# Substitutions in a nanobody against a Paenibacillus DUF4309 protein

The site on this target, a DUF4309 domain-containing protein from Paenibacillus, posed a mixed chemical problem. Its strands, loops and short helical segments placed hydrophobic side chains beside charged and polar groups. A binder had to cover the oily surfaces while compensating any polar group that it cut off from water.

Every statement about binding here is a prediction drawn from a modeled interface, with structures and outcomes alike computed rather than measured.

Target sequence: MRLRGVFLLPLVVWMLAGCGSSSPGLTEEDLSISKIGDSRAKVEYGMDRTDAEKILGTGKKHSSTITHYDPGISVFYRGDKVAGITLGKQSADVYQTSKLIKAGMARSDIREIYGTENARFDSPKSLLYTYDTKEKTFLSDIPKDIDNDELINIIQISIQFDDEENAQSITLIDERMASYLY

Starting nanobody: QVQLQQSGGGLVQAGGSLRLSCAASGRALLIFAMGWFRQAPGKEREFVGGISILSGITTYADSVRGRFTISRDDAKATVYLQMNSLKPEDTAVYYCATQALVEEGGYPVLKRIWGQGTQVTVSS

The two are predicted to dock like this:
């Protein structure tokens, strides 16, 4: 009898203390996706195209940089290695991120998972989280004199929402790929 | 779709300045970057400078570094190229360009979108 009361009180306090205002940092795993229900079927940042296509199937190449995969996925490749992934609406029942984010998810749920205070940009239509994996911190600014080779250490997670504030697209990408014009 | 409307340009004497504008309109899932290329007659199109929309970081070709500056006005969805200390070798047609993610057939599709071009002529 005494053990049940003690366990309930510490558990409730612990859960409340750990809830809400902070989230874990990000790593390169936050640029990965997996099949829902099979975490071993995973497309990771830096994975070779051939290995990624063992999971995704044969894609339709759109350009030297981007290949489309059913259902509703685009992968950004830098030198045949995964540098970014966009989950579109049609991927919602098939793929999710390492933090269990998927297309169709409500804006409020995504904000809770990444942390409202961590957003670099936050509006009804768009969320942006920027993270420095070297300094291990969310960024409100990126240093303008940062070396181009260091941009691979900057994670960008960008979510766009439809008119009902549900995720229409989720883009997981390094800043070097995101800033590529040429 | 995304459209780029350019303005500015014209004729200027060496040492002068010009400001080019590039206004984006239409729908995109995400705009990654906007920038400027130029092409002189008989030459290949070359990169001038660009800005990452997600980071705000600017990059410039060596030939223009220190003379050209890229800025933006997010409220107008417009990027500017301020060109100072202009030289005759800066004479070219200038094109703005963007890397934009758009929705096509239920897929997120990356597109390179080009502005119509504007002539810059620097007389000696």
């Amino acid at each position: 009898m005494r053990l049940r009361g003690v366990f309930l009180l510490p558990l409730v306090v612990w859960m409340l203390a750990g809830c809400g205002s902070s989230s874990p940092g990000l790593t390169e795993e936050d640029l990965s996706i997996s099949k829902i229900g099979d975490s071993r079927a995973k497309v990771e940042y830096g994975m070779d195209r051939t290995d990624a296509e063992k999971i995704l199937g044969t894609g339709k190449k759109h350009s030297s940089t981007i290949t489309h995969y059913d259902p509703g996925i685009s992968v950004f490749y830098r030198g045949d290695k995964v540098a970014g992934i966009t989950l579109g609406k049609q991927s919602a029942d098939v793929y999710q991120t390492s933090k269990l984010i998927k297309a169709g998810m409500a804006r409020s749920d995504i904000r809770e998972i990444y942390g409202t205070e961590n957003a670099r940009f936050d509006s009804p239509k768009s969320l942006l989280y920027t993270y420095d994996t070297k300094e291990k911190t969310f960024l409100s600014d990126i240093p303008k004199d940062i070396d181009n080779d260091e941009l691979i250490n900057i994670i960008q997670i960008s979510i766009q929402f439809d008119d009902e504030e549900n995720a229409q697209s989720i883009t997981l990408i390094d800043e070097r790929m995101a800033s590529y014009l040429y | 779709q995304v459209q780029l409307q350019q303005s500015g340009g014209g004729l200027v004497q060496a040492g002068g300045s010009l400001r080019l504008s590039c206004a984006a309109s239409g729908r995109a899932l995400l705009i990654f970057a906007m920038g400027w290329f130029r092409q002189a007659p008989g030459k290949e199109r070359e990169f001038v400078g660009g800005i990452s929309i997600l980071s705000g970081i600017t990059t410039y070709a060596d030939s223009v570094r220190g003379r050209f500056t890229i800025s933006r006005d997010d409220a107008k969805a417009t990027v500017y190229l301020q060109m100072n200390s202009l030289k005759p070798e800066d004479t070219a047609v200038y094109y703005c360009a963007t890397q934009a993610l758009v929705e096509e057939g239920g897929y997120p599709v990356l597109k390179r979108i080009w502005g119509q071009g504007t002539q810059v002529t620097v007389s000696s």

Residues are numbered sequentially along each chain, not by an antibody scheme. In the starting model, all three of the nanobody's binding loops, CDR1, CDR2 and CDR3, met the target, as did its framework residues Phe37 and Phe47. Each variant was made from the best design so far and compared with it.

## L29F and L101Y

Together, L29F in CDR1 and L101Y in CDR3 were expected to hurt binding greatly, and neither was kept. The binder's Leu29 had rested against target Gln168, and its Leu101 against target Thr86, both on strands. With aromatic rings in their place, the nanobody could not be positioned reliably, so there were no new contacts to read. The rings may have been too bulky for these spots, although the pair did not show which mattered more.

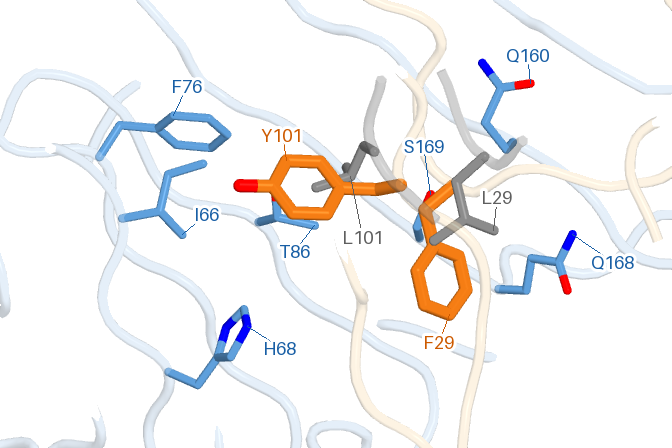
L29F and L101Y are shown with old side chains in gray, new ones in orange and target residues, including Phe76, Thr86 and Gln168, in blue. Each close-up shows one of several predicted models, with close polar atoms joined by dashes; the text follows the consensus of the predictions, so the two can differ.

## G105T

The CDR3 substitution G105T was expected to make little difference and was not carried forward. The binder's Gly105 had only grazed target Gln90, and threonine did the same, so the added side chain found no real partner. Nearby, binder Glu103 lost its hydrogen bond to target Gln168 without an evident penalty, suggesting that this bond contributed little.

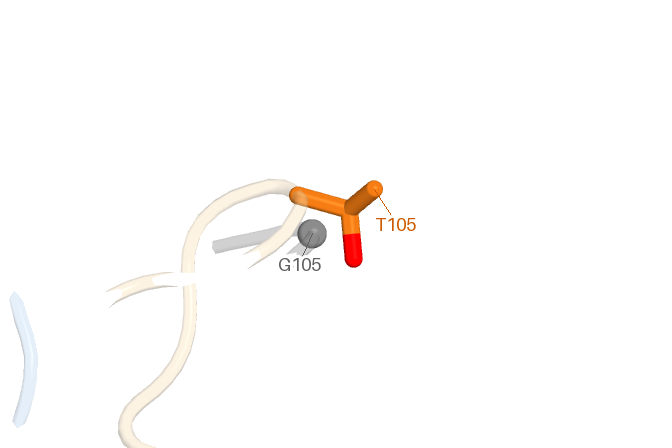
G105T is shown with no target residue close enough to be drawn.

## L101V

On its own, L101V in CDR3 was expected to hurt severely, and the starting design stayed in place. Binder Leu101 had lain against target Thr86, whereas the valine variant yielded no trustworthy arrangement of the complex. Valine is also hydrophobic, but it is shorter and branches next to the backbone. Since the tyrosine-containing variant had also fared badly, the position plausibly needed leucine's particular reach and shape.

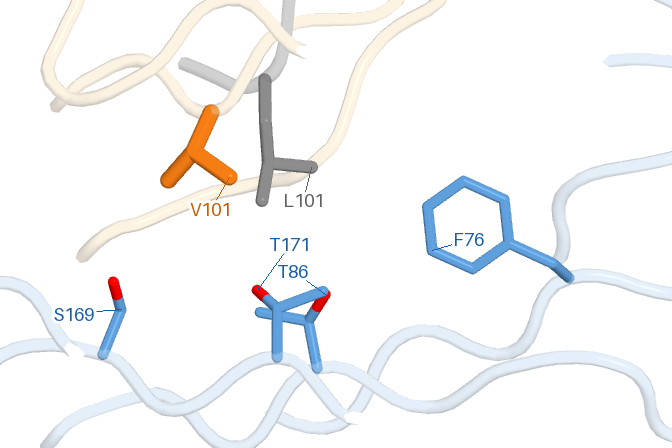
L101V is shown beside target Phe76, Thr86, Ser169 and Thr171.

## L29I and L30M

Pairing L29I with L30M in CDR1 was expected to hurt a great deal, so both leucines stayed. Binder Leu29 and Leu30 had covered target Gln168 and Thr171, respectively, but the model gave no dependable placement after the change. Isoleucine moves a branch point and methionine removes one, and either could have spoiled the fit against the strand. Their separate effects remained unknown.

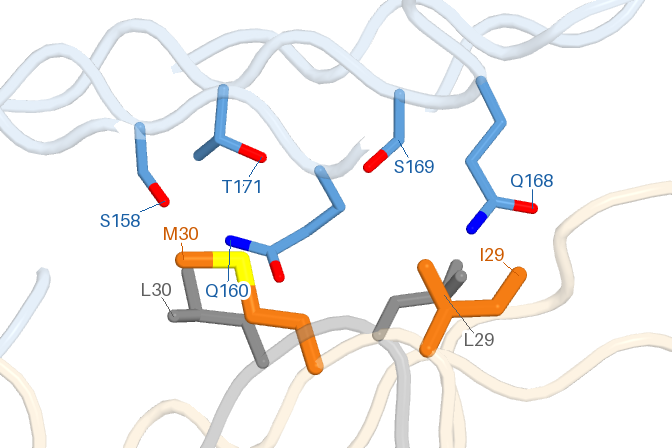
L29I and L30M appear with target Ser158, Gln160, Gln168, Ser169 and Thr171.

## Y107F

Removing a hydroxyl from CDR3 through Y107F was expected to hurt, and tyrosine was retained. Binder Tyr107 had packed against target Asp70 and Gly72 while hydrogen-bonding to Asp70. Phenylalanine preserved the packing but could not make the bond, and neighboring binder Pro108 lost contact with target Gly88. A carboxylate is a good acceptor for a tyrosine hydroxyl, which made the missing bond the likeliest explanation.

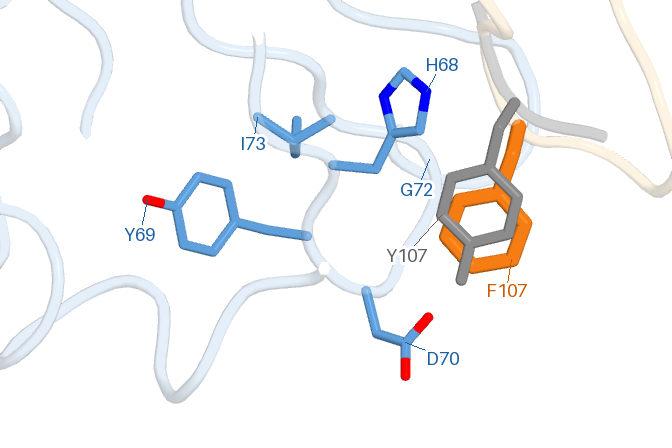
Y107F is shown among target His68, Tyr69, Asp70, Gly72 and Ile73.

## L54I

In CDR2, L54I was expected to hurt and was set aside. Both isomers touched target Leu128 and Gln156, but only with leucine did the binder's backbone at this position hydrogen-bond to target Arg120. The nanobody also shifted: its Phe32 left target Phe76 and Ala178, and its Leu30 moved from target Thr171 to Gln160. Branching closer to the main chain may have altered how the loop sat, with consequences that reached CDR1.

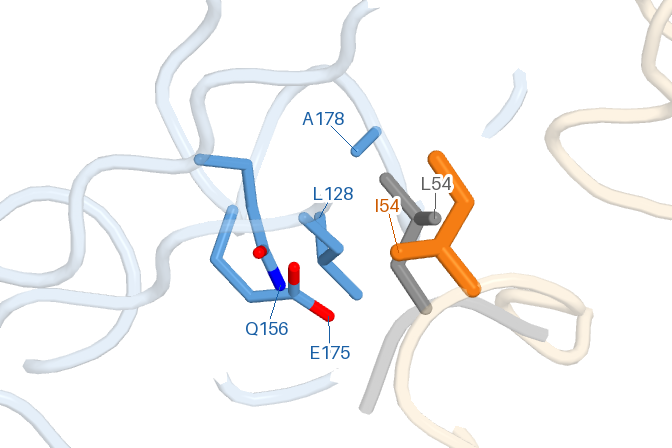
L54I appears next to target Leu128, Gln156, Glu175 and Ala178.

## I57L

The CDR2 substitution I57L was expected to help greatly, and this variant became the best design so far. Binder Ile57 had touched Ile142 and Ile146 in a target loop. Leucine kept those partners, reached target Lys144 and Leu151 as well, and formed a hydrogen bond from its backbone to target Tyr182. Its more distant branch point probably suited this aliphatic patch, to which even lysine can contribute through its hydrocarbon stem.

The nanobody settled differently too, bringing its Leu30 against target Ser158 and its Phe32 against target Leu181, while its Ala33 moved from target Leu181 to Tyr182. Some of the predicted gain may therefore have come from the wider rearrangement.

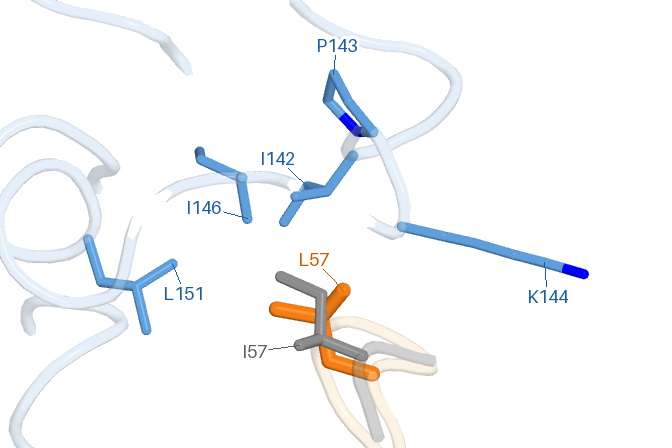
I57L is shown with target Ile142, Pro143, Lys144, Ile146 and Leu151.

## A33V

Predicted binding was essentially unchanged by A33V in CDR1, so alanine remained. Binder Ala33 had touched target Tyr182, and valine extended that contact to Leu181. Binder Gln99 also gained a hydrogen bond to the backbone of target Leu181. There seemed to be room for a slightly larger nonpolar group, but the contacts did not explain why the additions brought no benefit.

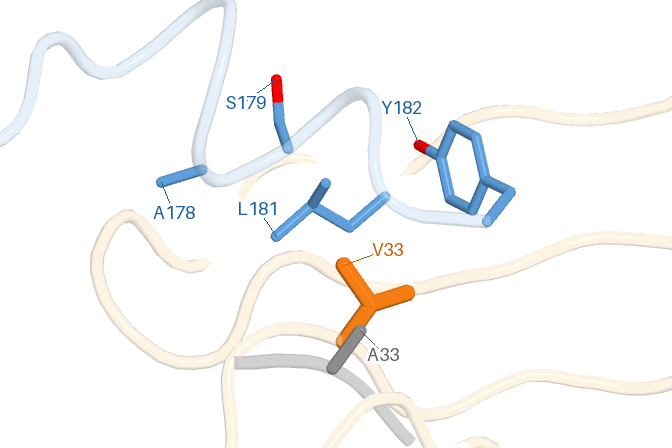
A33V appears beside target Ala178, Ser179, Leu181 and Tyr182.

## A33T and Q99E

The combination of A33T in CDR1 and Q99E in CDR3 was expected to hurt badly and was discarded. Binder Thr33 kept alanine's contact with target Tyr182 and added a hydrogen bond to it. Binder Gln99 had packed against target Leu181 and Tyr182, but glutamate held only Tyr182, and binder Arg112 lost its bond to that residue's backbone.

The target chain ended here, presenting carbonyl oxygens to which a charged glutamate cannot donate hydrogen bonds. An unfavorable negative charge was thus a reasonable suspect, although the threonine could not be cleared.

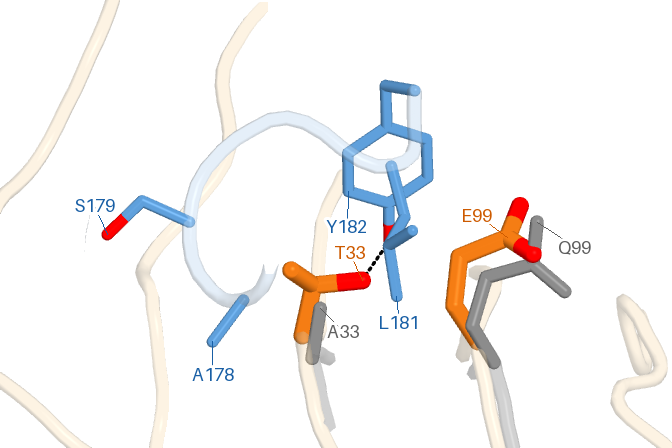
Q99E and A33T are shown near target Ala178, Ser179, Leu181 and Tyr182.

## L30S and Y107I

With L30S in CDR1 and Y107I in CDR3, the expected harm was large, and neither substitution was adopted. Binder Leu30 had covered target Ser158 and Thr171, while binder Tyr107 had lain along target His68, Tyr69 and Asp70 and hydrogen-bonded to the aspartate. How the variant would sit on the target was uncertain. Serine gave up most of a hydrophobic side chain and isoleucine gave up both ring and hydroxyl, so either could have been responsible.

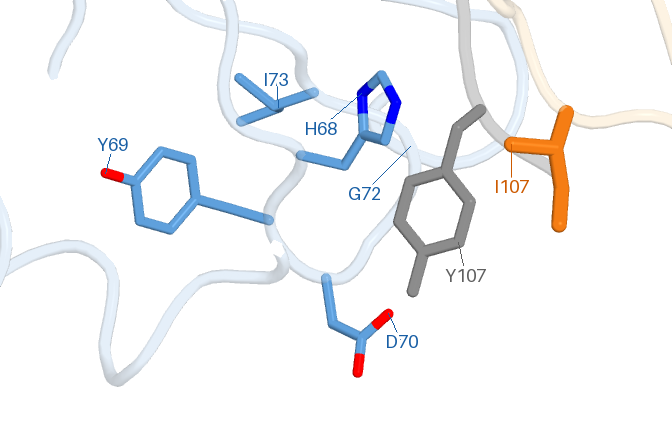
Y107I is shown with the variant laid onto the earlier design's pose, near target His68, Tyr69, Asp70, Gly72 and Ile73.

## L110Q

Placing an amide in CDR3 through L110Q was expected to hurt severely, so leucine stayed. Like leucine, binder Gln110 touched target Ile66 and made a backbone hydrogen bond to target His62. The losses appeared in CDR1, where binder Phe32 left target Thr171 and Ile173, and binder Leu30 left target Ser158.

A polar group beside hydrophobic Ile66 may have unsettled the surrounding packing. A new salt bridge between binder Arg27 and target Asp163 did not compensate, nor did the return of binder Glu103's bond to target Gln168.

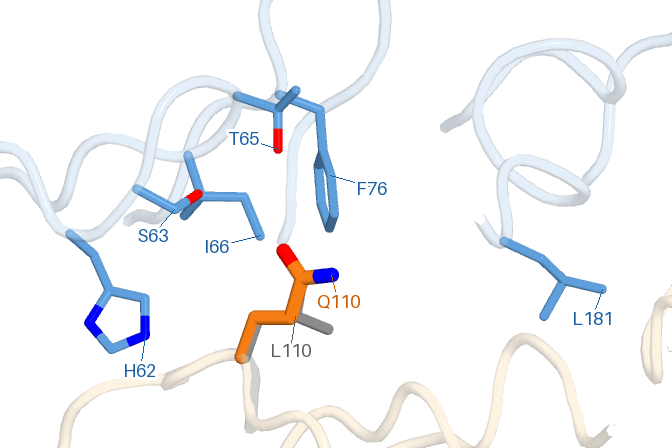
L110Q appears with target residues including His62, Ile66, Phe76 and Leu181.

## S52G and V109I

Made together, S52G in CDR2 and V109I in CDR3 were expected to hurt, and the pair was dropped. Binder Ser52 had hydrogen-bonded to target Glu175 and packed against Ser179, whereas glycine merely brushed Ser179. Binder Ile109 kept valine's contact with target His68 and added His62, and the nanobody shifted. Losing a hydroxyl partner for the glutamate was a plausible cost, but neither substitution was tested alone.

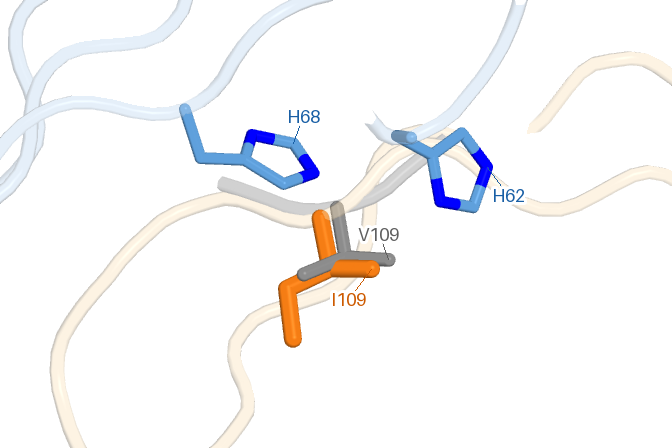
V109I is shown beside target His62 and His68.

## Q99R and V109T

The CDR3 substitutions Q99R and V109T were jointly expected to help, and they joined I57L in the best design so far. Binder Gln99 had rested against target Leu181 and Tyr182. Arginine instead packed against target Tyr180 and Leu181 and hydrogen-bonded to the backbone of Met177 and Tyr180. Binder Thr109 retained valine's contact with target His68 and also reached His62. As the nanobody moved, its Ala33 and Phe37 met target Leu181, while its Phe32 lost that contact.

Carbonyls exposed at the end of a helix are natural partners for arginine's positively charged hydrogen-bond donors. That reading also fit the poor outcome of the variant containing Glu99, but the credit here belonged to the pair.

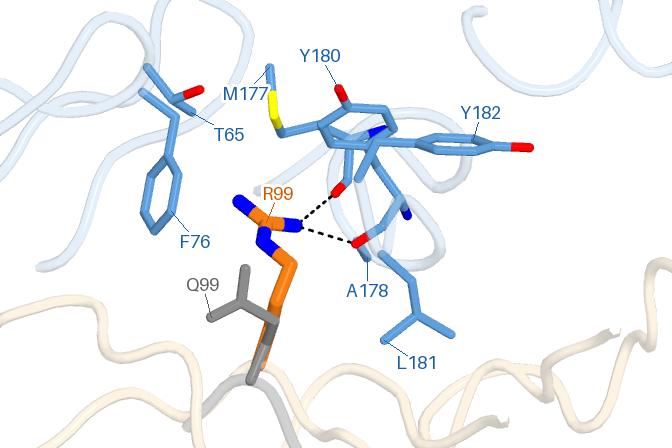
Q99R is shown among target residues including Met177, Tyr180, Leu181 and Tyr182.

## F32L and I53M

Combining F32L in CDR1 with I53M in CDR2 was expected neither to help nor to hurt, and the variant was not kept. Binder Phe32 had spanned target Phe76, Thr171, Ile173 and Ala178, of which leucine retained Phe76 and Ala178. Binder Ile53 had touched target Phe7, but methionine found no lasting partner. The contacts did not explain why these losses were tolerated, though leucine may have preserved enough hydrophobic cover.

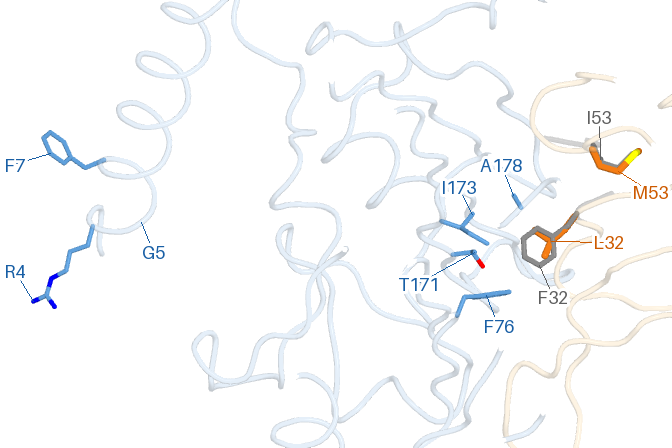
F32L and I53M appear with target residues including Phe7, Phe76, Thr171, Ile173 and Ala178.

## I53L and R112Y

No appreciable change was expected from I53L in CDR2 with R112Y in CDR3, so the best design so far stood. Binder Leu53 lost isoleucine's contact with target Phe7. Binder Arg112 had hydrogen-bonded to the backbone of target Leu181 and Tyr182, whereas tyrosine only skimmed those residues and Tyr180. Unless opposing effects canceled, neither original interaction was essential, perhaps because water can replace exposed hydrogen bonds at little cost.

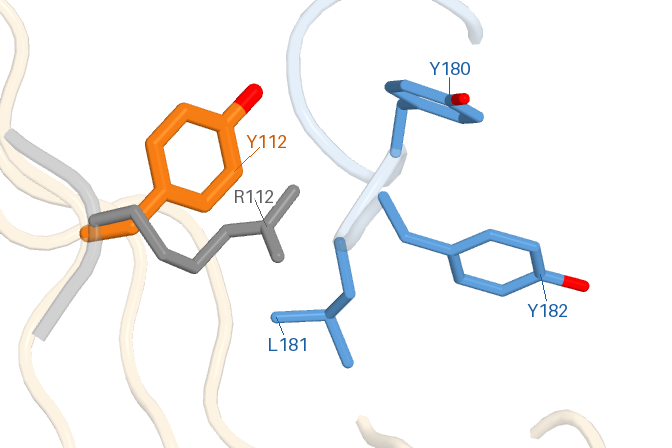
R112Y is shown near target Tyr180, Leu181 and Tyr182.

## F32Y and T109S

The pairing of F32Y in CDR1 and T109S in CDR3 was expected to hurt and was not adopted. Binder Tyr32 kept phenylalanine's contacts with target Ile173 and Ala178 but lost Phe76 and Thr171. Binder Ser109 exchanged threonine's packing against target His62 and His68 for a hydrogen bond to His68. A hydroxyl in a mostly nonpolar patch, the loss of a methyl beside the histidines, or both could have accounted for the decline.

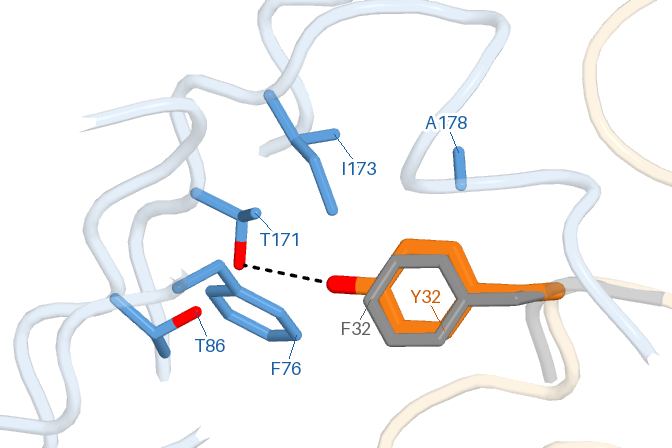
F32Y appears among target Phe76, Thr86, Thr171, Ile173 and Ala178.

## The resulting design

The best design overall carried I57L, Q99R and V109T. It was predicted to bind far better than the starting nanobody, and its interface was modeled with confidence.

Final sequence: QVQLQQSGGGLVQAGGSLRLSCAASGRALLIFAMGWFRQAPGKEREFVGGISILSGLTTYADSVRGRFTISRDDAKATVYLQMNSLKPEDTAVYYCATRALVEEGGYPTLKRIWGQGTQVTVSS

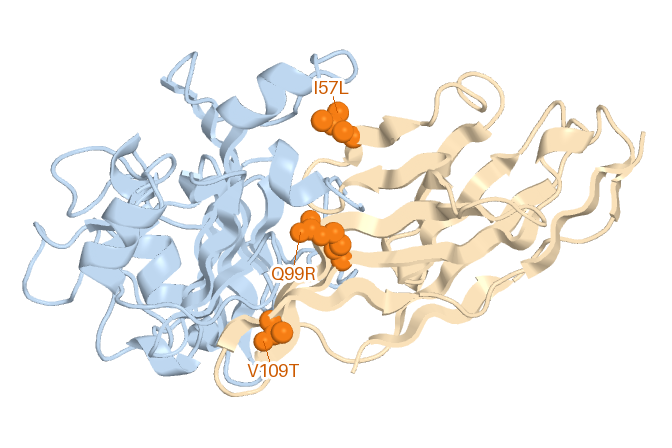
The whole final complex is shown with the target in pale blue, the binder in pale orange and the side chains changed by I57L, Q99R and V109T as orange spheres.

## What this target wanted from a binder

The predictions favored hydrophobic side chains of particular shapes. Single substitutions supported leucine at binder position 57 against target Ile142 and Ile146, at 54 against target Leu128, at 101 against target Thr86 and at 110 against target Ile66. Paired substitutions suggested, less firmly, keeping binder Leu29 and Leu30, a nonpolar phenylalanine or leucine at 32, and a small alanine or valine at 33.

Around this packing, the models favored hydrogen-bond donors facing target oxygens. Binder Tyr107 opposite target Asp70 was the clearest case. Binder Ser52 opposite target Glu175 had support only from a paired change, as did binder Arg99, which reached the target's C-terminal backbone and arrived with Thr109. Binder positions 53, 105 and 112 appeared more tolerant.

The predictions argued against shortening binder Leu101, making Leu110 polar, stripping the hydroxyl from Tyr107 and, tentatively, placing an acid at 99. They also argued against treating isomers as interchangeable, since leucine was favored over isoleucine at both 54 and 57.